Researcher: The site on this target, a DUF4440 domain-containing protein from an Actinomycetota bacterium, mixes greasy side chains with charges and exposed loop backbone. A minibinder has to cover the former without burying polar groups unpaired.

The target sequence is MNPNPDTAGRASSTIDLAELLQRYSDAWHRHDLDAIMSMHTDDTVFHLHNGNGAAVGAPQVREAFQLALAVYPDLSATQTAVEIGETHALVQSVMRSSAAGRVVEAEAVDVFRFVDGLISRKDTYLDTAALAG

The starting binder is DEMLEIIEEMSELLRELKREDGSLSDYSYRVHRDALRPVREIYRAARDDGLADSDQVRDILRDIINILFNDSDDLDEYRRSIERRFRDLLDR

Backbone model:
Amino acid sequence: MNPNPDTAGRASSTIDLAELLQRYSDAWHRHDLDAIMSMHTDDTVFHLHNGNGAAVGAPQVREAFQLALAVYPDLSATQTAVEIGETHALVQSVMRSSAAGRVVEAEAVDVFRFVDGLISRKDTYLDTAALAG
Amino acid sequence: DEMLEIIEEMSELLRELKREDGSLSDYSYRVHRDALRPVREIYRAARDDGLADSDQVRDILRDIINILFNDSDDLDEYRRSIERRFRDLLDR
Repeated sequence: MNPNPDTAGRASSTIDLAELLQRYSDAWHRHDLDAIMSMHTDDTVFHLHNGNGAAVGAPQVREAFQLALAVYPDLSATQTAVEIGETHALVQSVMRSSAAGRVVEAEAVDVFRFVDGLISRKDTYLDTAALAG
Repeated sequence: DEMLEIIEEMSELLRELKREDGSLSDYSYRVHRDALRPVREIYRAARDDGLADSDQVRDILRDIINILFNDSDDLDEYRRSIERRFRDLLDR
């Protein structure tokens, strides 16, 4: 069931974005790059805030996501907080992967912007201190 | 440490590819370079804990190479020679 947000005494239209984010999380857990990219706009932007600038446009974003899935082959995430506005969302999570024989775990925040029910921008802030050990 | 040497030599090959190949975009170079960083750090931590799985690390590095070269038969001779050097490193 897809409950709509209320007006004038009702919640905003954030319910549809919550379902989008759930489908997005499910696609990442399946490592389904085609499904992930189908939820992004053609001109989508992905910025991992590590000093290397943003991926601009679906082909660059696809390449960045493909590398992330390769580096973290069993990557999973547990959401710890979700804040959904009308055209944006903030998702806090703990990300886990078993890479190189060691379980790694890092806290992350993703900030999403949406256009017409698709992700037009994703900014990721990742706590890399846990990766260093 | 042989794995850390392999990763460093891959970084050097990636820099050489960027410098000499006009078809490799600035973004593609940076995102591949940055993929190597967590692999190195994760390997180092696992090794220090006595848990390192070098075969898994080699598989991850092979996937990075596959993404970089897109398994294309259309590569010119220069890119094919660089790809062979990447793969030779991983066969050590």

Modeller: All structures and outcomes here are computed, with no experimental check. The binder's second and third helices lie across target L67 and V71, with polar contacts at target N52, E63 and R102. Mutations always refer to the binder.

Researcher: What happens with H32S and V57I?

Modeller: The predicted effect is negative. H32 rests against target E63 and L67, which the short serine hardly reaches. I57 loosens the contact with target A100, and binder D53 and Q56 lose hydrogen bonds to that loop. Either mutation could be responsible.

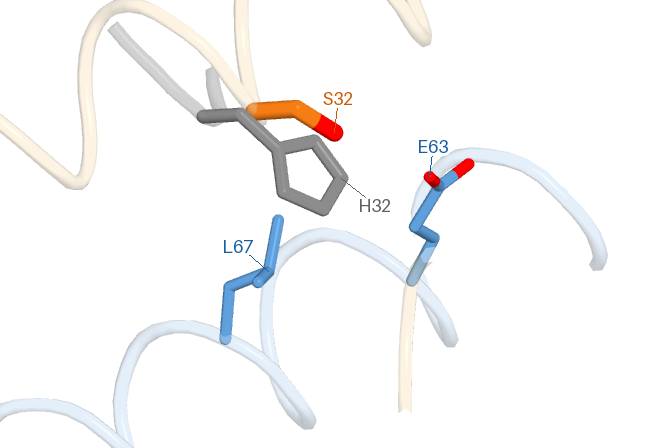
H32S beside target E63 and L67, with the old side chain gray, the new one orange and target residues blue. These views use one predicted model apiece and draw its polar contacts as dashes; only those that persist from model to model count as bonds in the text.

Researcher: And A46W, Q56F and I67L?

Modeller: They are predicted to be severely damaging, and the binder has no reliable placement. Phenylalanine cannot replace Q56's hydrogen bonds to the backbone of target S98, A100 and G101, and tryptophan may crowd target R102, but both explanations are guesses.

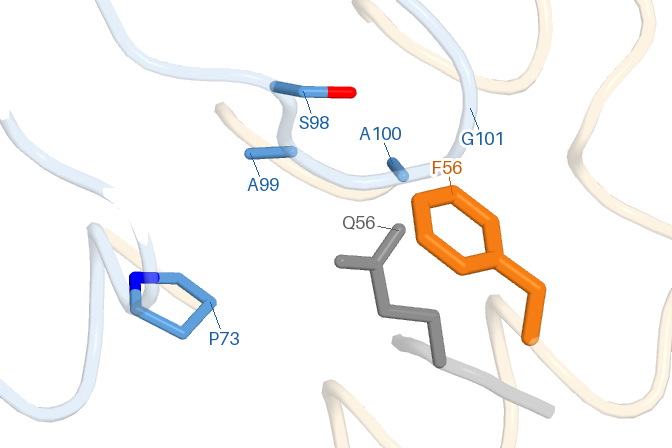
Q56F near target S98 to G101, with the candidate laid onto the earlier pose.

Researcher: What about R33Q, L51F and D53L?

Modeller: Binding is predicted to weaken greatly. The binder docks differently, with F51 against target E83, I84 and G85. R33's hydrogen bond to target N52 disappears, as does D53's backbone bond to target A100. A greasier binder loop may favor another surface.

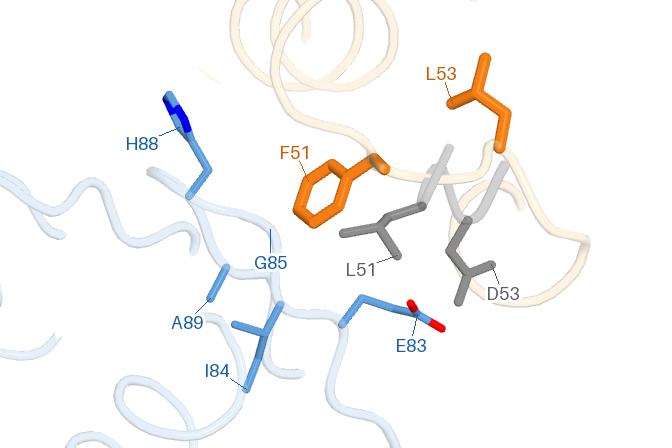
L51F and D53L near target E83, I84 and G85, with the old binder laid onto the new pose.

Researcher: How do Y43F and A46L fare?

Modeller: They are predicted to be tolerated, though in a different pose. Both new side chains meet target L90, whereas Y43 grazed target A100 and A46 touched target R102. With no gain, the parent sequence stays.

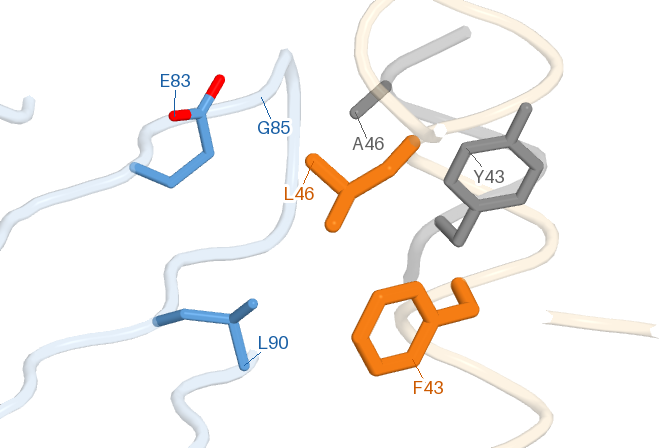
A46L and Y43F near target L90, with the old binder laid onto the new pose.

Researcher: Suppose the candidate carries S28H and D53V.

Modeller: That is predicted to weaken binding. Histidine loses S28's hydrogen bond to target E63, and binder V31 and H32 also leave that glutamate. V53 touches target A100 but lacks the backbone bond, so two polar anchors go together.

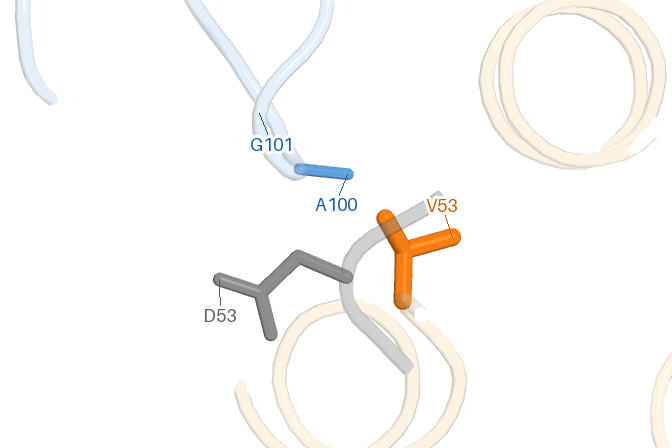
D53V beside target A100 and G101.

Researcher: What do D53M and I67H do?

Modeller: The predicted effect is strongly negative, with no trustworthy pose. Histidine is a polar substitute for an isoleucine lying on target Q66 and L67, and methionine may disturb the loop that bonds to target A100. Their effects cannot be separated.

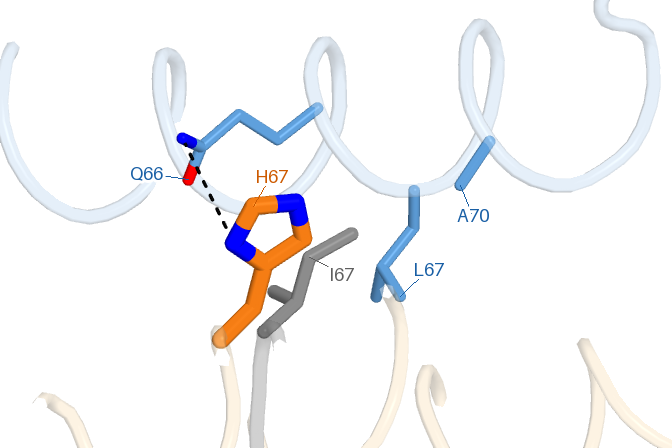
I67H beside target Q66, L67 and A70.

Researcher: And S28N with R30K?

Modeller: This pair is predicted to be damaging. K30 skims target N52 as the arginine did, but N28 loses the bond to target E63. Since histidine loses it too, serine's short hydroxyl probably suits the spacing.

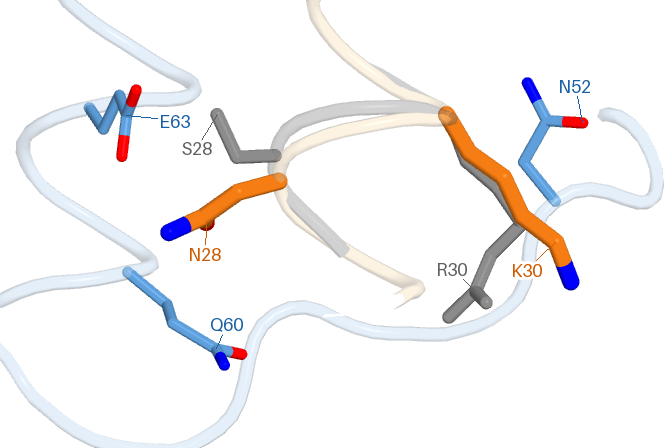
S28N and R30K near target N52, Q60 and E63.

Researcher: What comes of R30S, A35F and Q56Y?

Modeller: Binding is predicted to weaken. S30 leaves target N52, while F35 adds contact with target L67, A68 and V71. Y56 lies on target A99 and A100 without glutamine's hydrogen bonds, and D53's backbone bond goes too. The extra packing apparently fails to repay those losses.

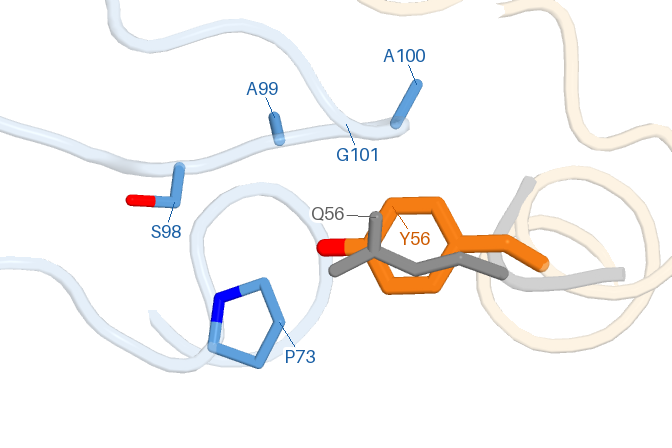
Q56Y beside target P73 and S98 to G101.

Researcher: How about V31W, H32M and I67Y?

Modeller: They are predicted to be highly damaging, leaving the binder's position uncertain. All three original residues touch target L67, so two bulky new rings could overcrowd that patch.

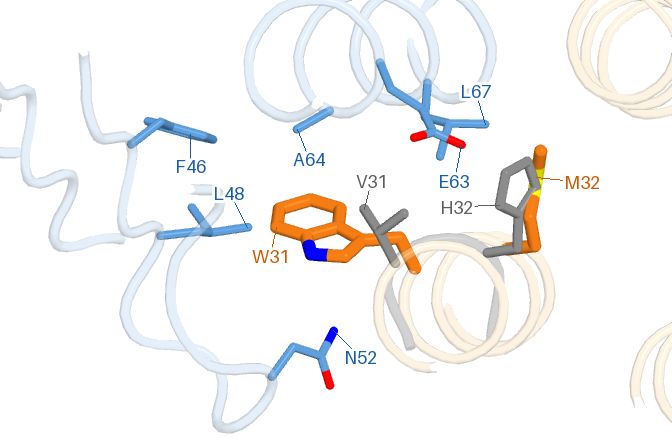
V31W and H32M near target E63, A64 and L67.

Researcher: What about V31A and L51T?

Modeller: These are predicted to be advantageous, and the candidate becomes the parent sequence. A31 gives up valine's packing on target E63 and A64 and only brushes target L67. T51 stays lightly against target G101, while binder Q56 loses contacts with target A99 and A100. The contacts don't explain the gain.

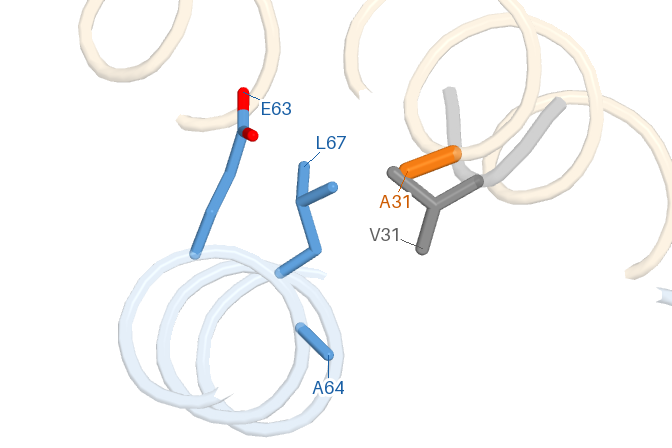
V31A beside target E63, A64 and L67.

Researcher: And Y27F with P38T?

Modeller: The predicted effect is positive, so both carry forward. F27 keeps tyrosine's contacts with target A55 and Q60 and adds E63. T38 covers target V71 as proline did, and may steady the helix by restoring a backbone NH. Binder Q56 also regains its bond to target A100.

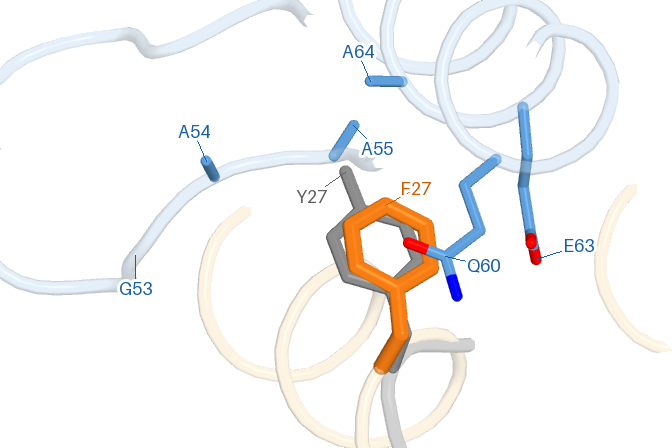
Y27F beside target A55, Q60 and E63.

Researcher: What happens with E41A, I42L and V57A?

Modeller: They are predicted to strengthen binding and join the parent sequence. A41 just reaches target A132, and L42 keeps target Y72 while trading A99 for R102. A57 eases off target A100, yet binder A46, D53 and I60 gain contacts with target G101, A100 and V71, respectively. Smaller side chains may let the helices settle closer.

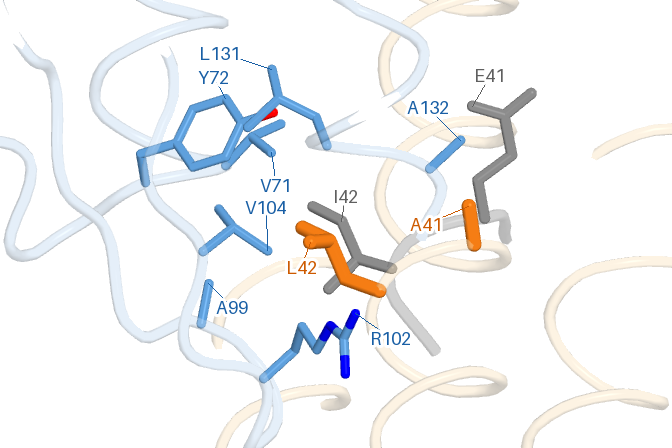
I42L and E41A near target Y72, A99, R102 and A132.

Researcher: How do D34S, Y43V and E77D compare?

Modeller: The predicted effect is sharply negative. Serine loses D34's hydrogen bond and packing with target N52, and binder I64 leaves target V71. Y43 had only a faint contact with target A100 and E77 none, making D34S the likeliest cause, though it is not isolated.

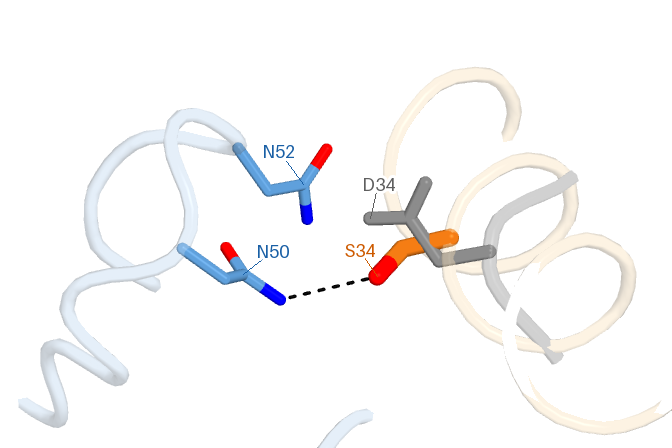
D34S beside target N50 and N52.

Researcher: And A35T, I60T and I67F?

Modeller: The candidate is predicted to weaken binding. T35 presses closer to target L67, while F67 leaves it for target A70. T60 gains a hydrogen bond to that alanine's backbone but loses target P73 and A99, and binder T38 and V39 slip off target V71. The new bond seems a poor exchange for hydrophobic cover.

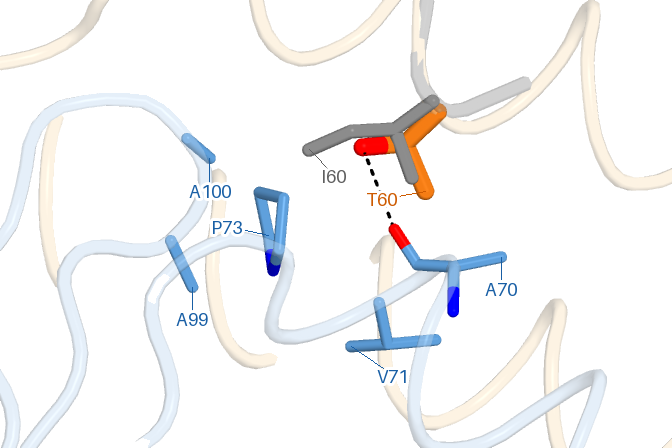
I60T beside target A70, V71, P73 and A99.

Researcher: What about T51E and N70P?

Modeller: They are predicted to be tolerated, without gain, and are not kept. In this parent sequence T51 hydrogen-bonds to the backbone of target G101. Glutamate loses that bond, suggesting it is dispensable. Binder position 70 stays clear of the target.

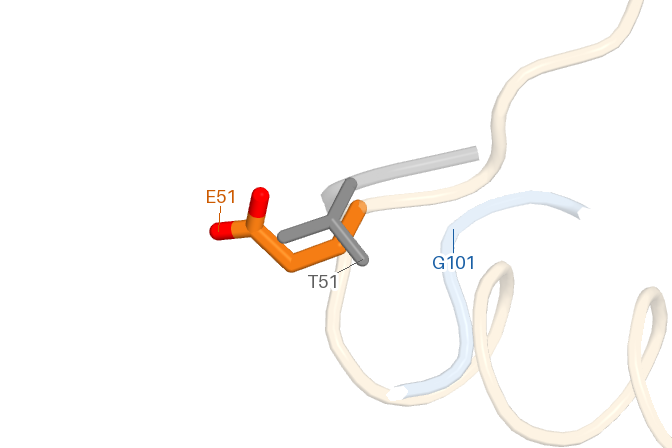
T51E beside target G101.

Researcher: And R33L, A35S and D49E?

Modeller: The predicted effect is neutral, so the parent sequence stands. L33 drops a marginal contact with target N52, and S35 skims target L67 and V71 much as alanine did. E49 preserves the salt bridge to target R102, so either acid seems to serve.

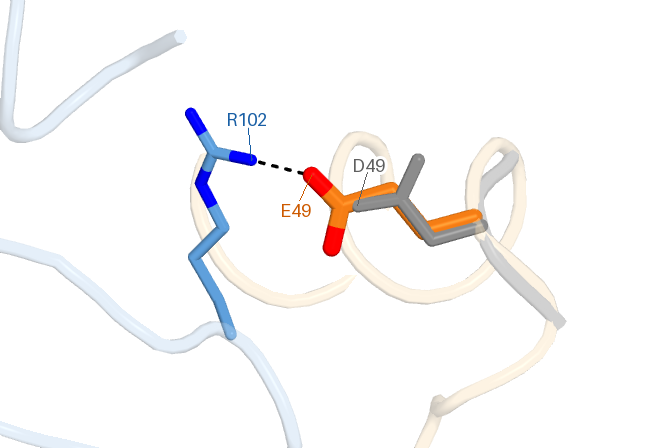
D49E beside target R102.

Researcher: Which design comes out best overall?

Modeller: The one combining Y27F, V31A, P38T, E41A, I42L, L51T and V57A. It is predicted to bind far better than the start, with a confidently modelled interface.

Its sequence is DEMLEIIEEMSELLRELKREDGSLSDFSYRAHRDALRTVRALYRAARDDGTADSDQARDILRDIINILFNDSDDLDEYRRSIERRFRDLLDR

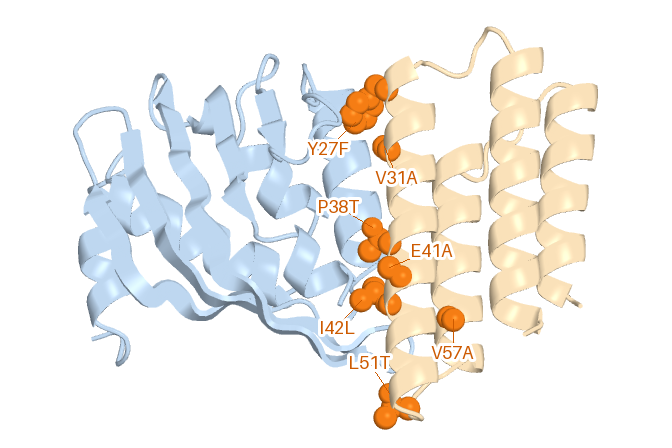
The final complex, with the target pale blue, the binder pale orange and side chains that differ from the start as orange spheres.

Researcher: So what does this target want from a binder?

Modeller: The predictions favor a closely fitted, mostly aliphatic center. Binder T38, V39, L42, I60, I64 and I67 cover target L67, V71, Y72 and P73, while F27 and H32 flank target E63. Small residues suit binder positions 31, 41 and 57.

Around that center, they favor polar partners: S28 for target E63, D34 for target N52, an acid at 49 for target R102, and Q56 and the D53 backbone for the target's A100 loop.

Candidates with aromatics at binder positions 31, 56 or 67, hydrophobic residues at 53, or longer side chains at 28 all fare worse in prediction, so those are the changes to avoid. Since mutations always come in groups, each single-position preference remains an inference.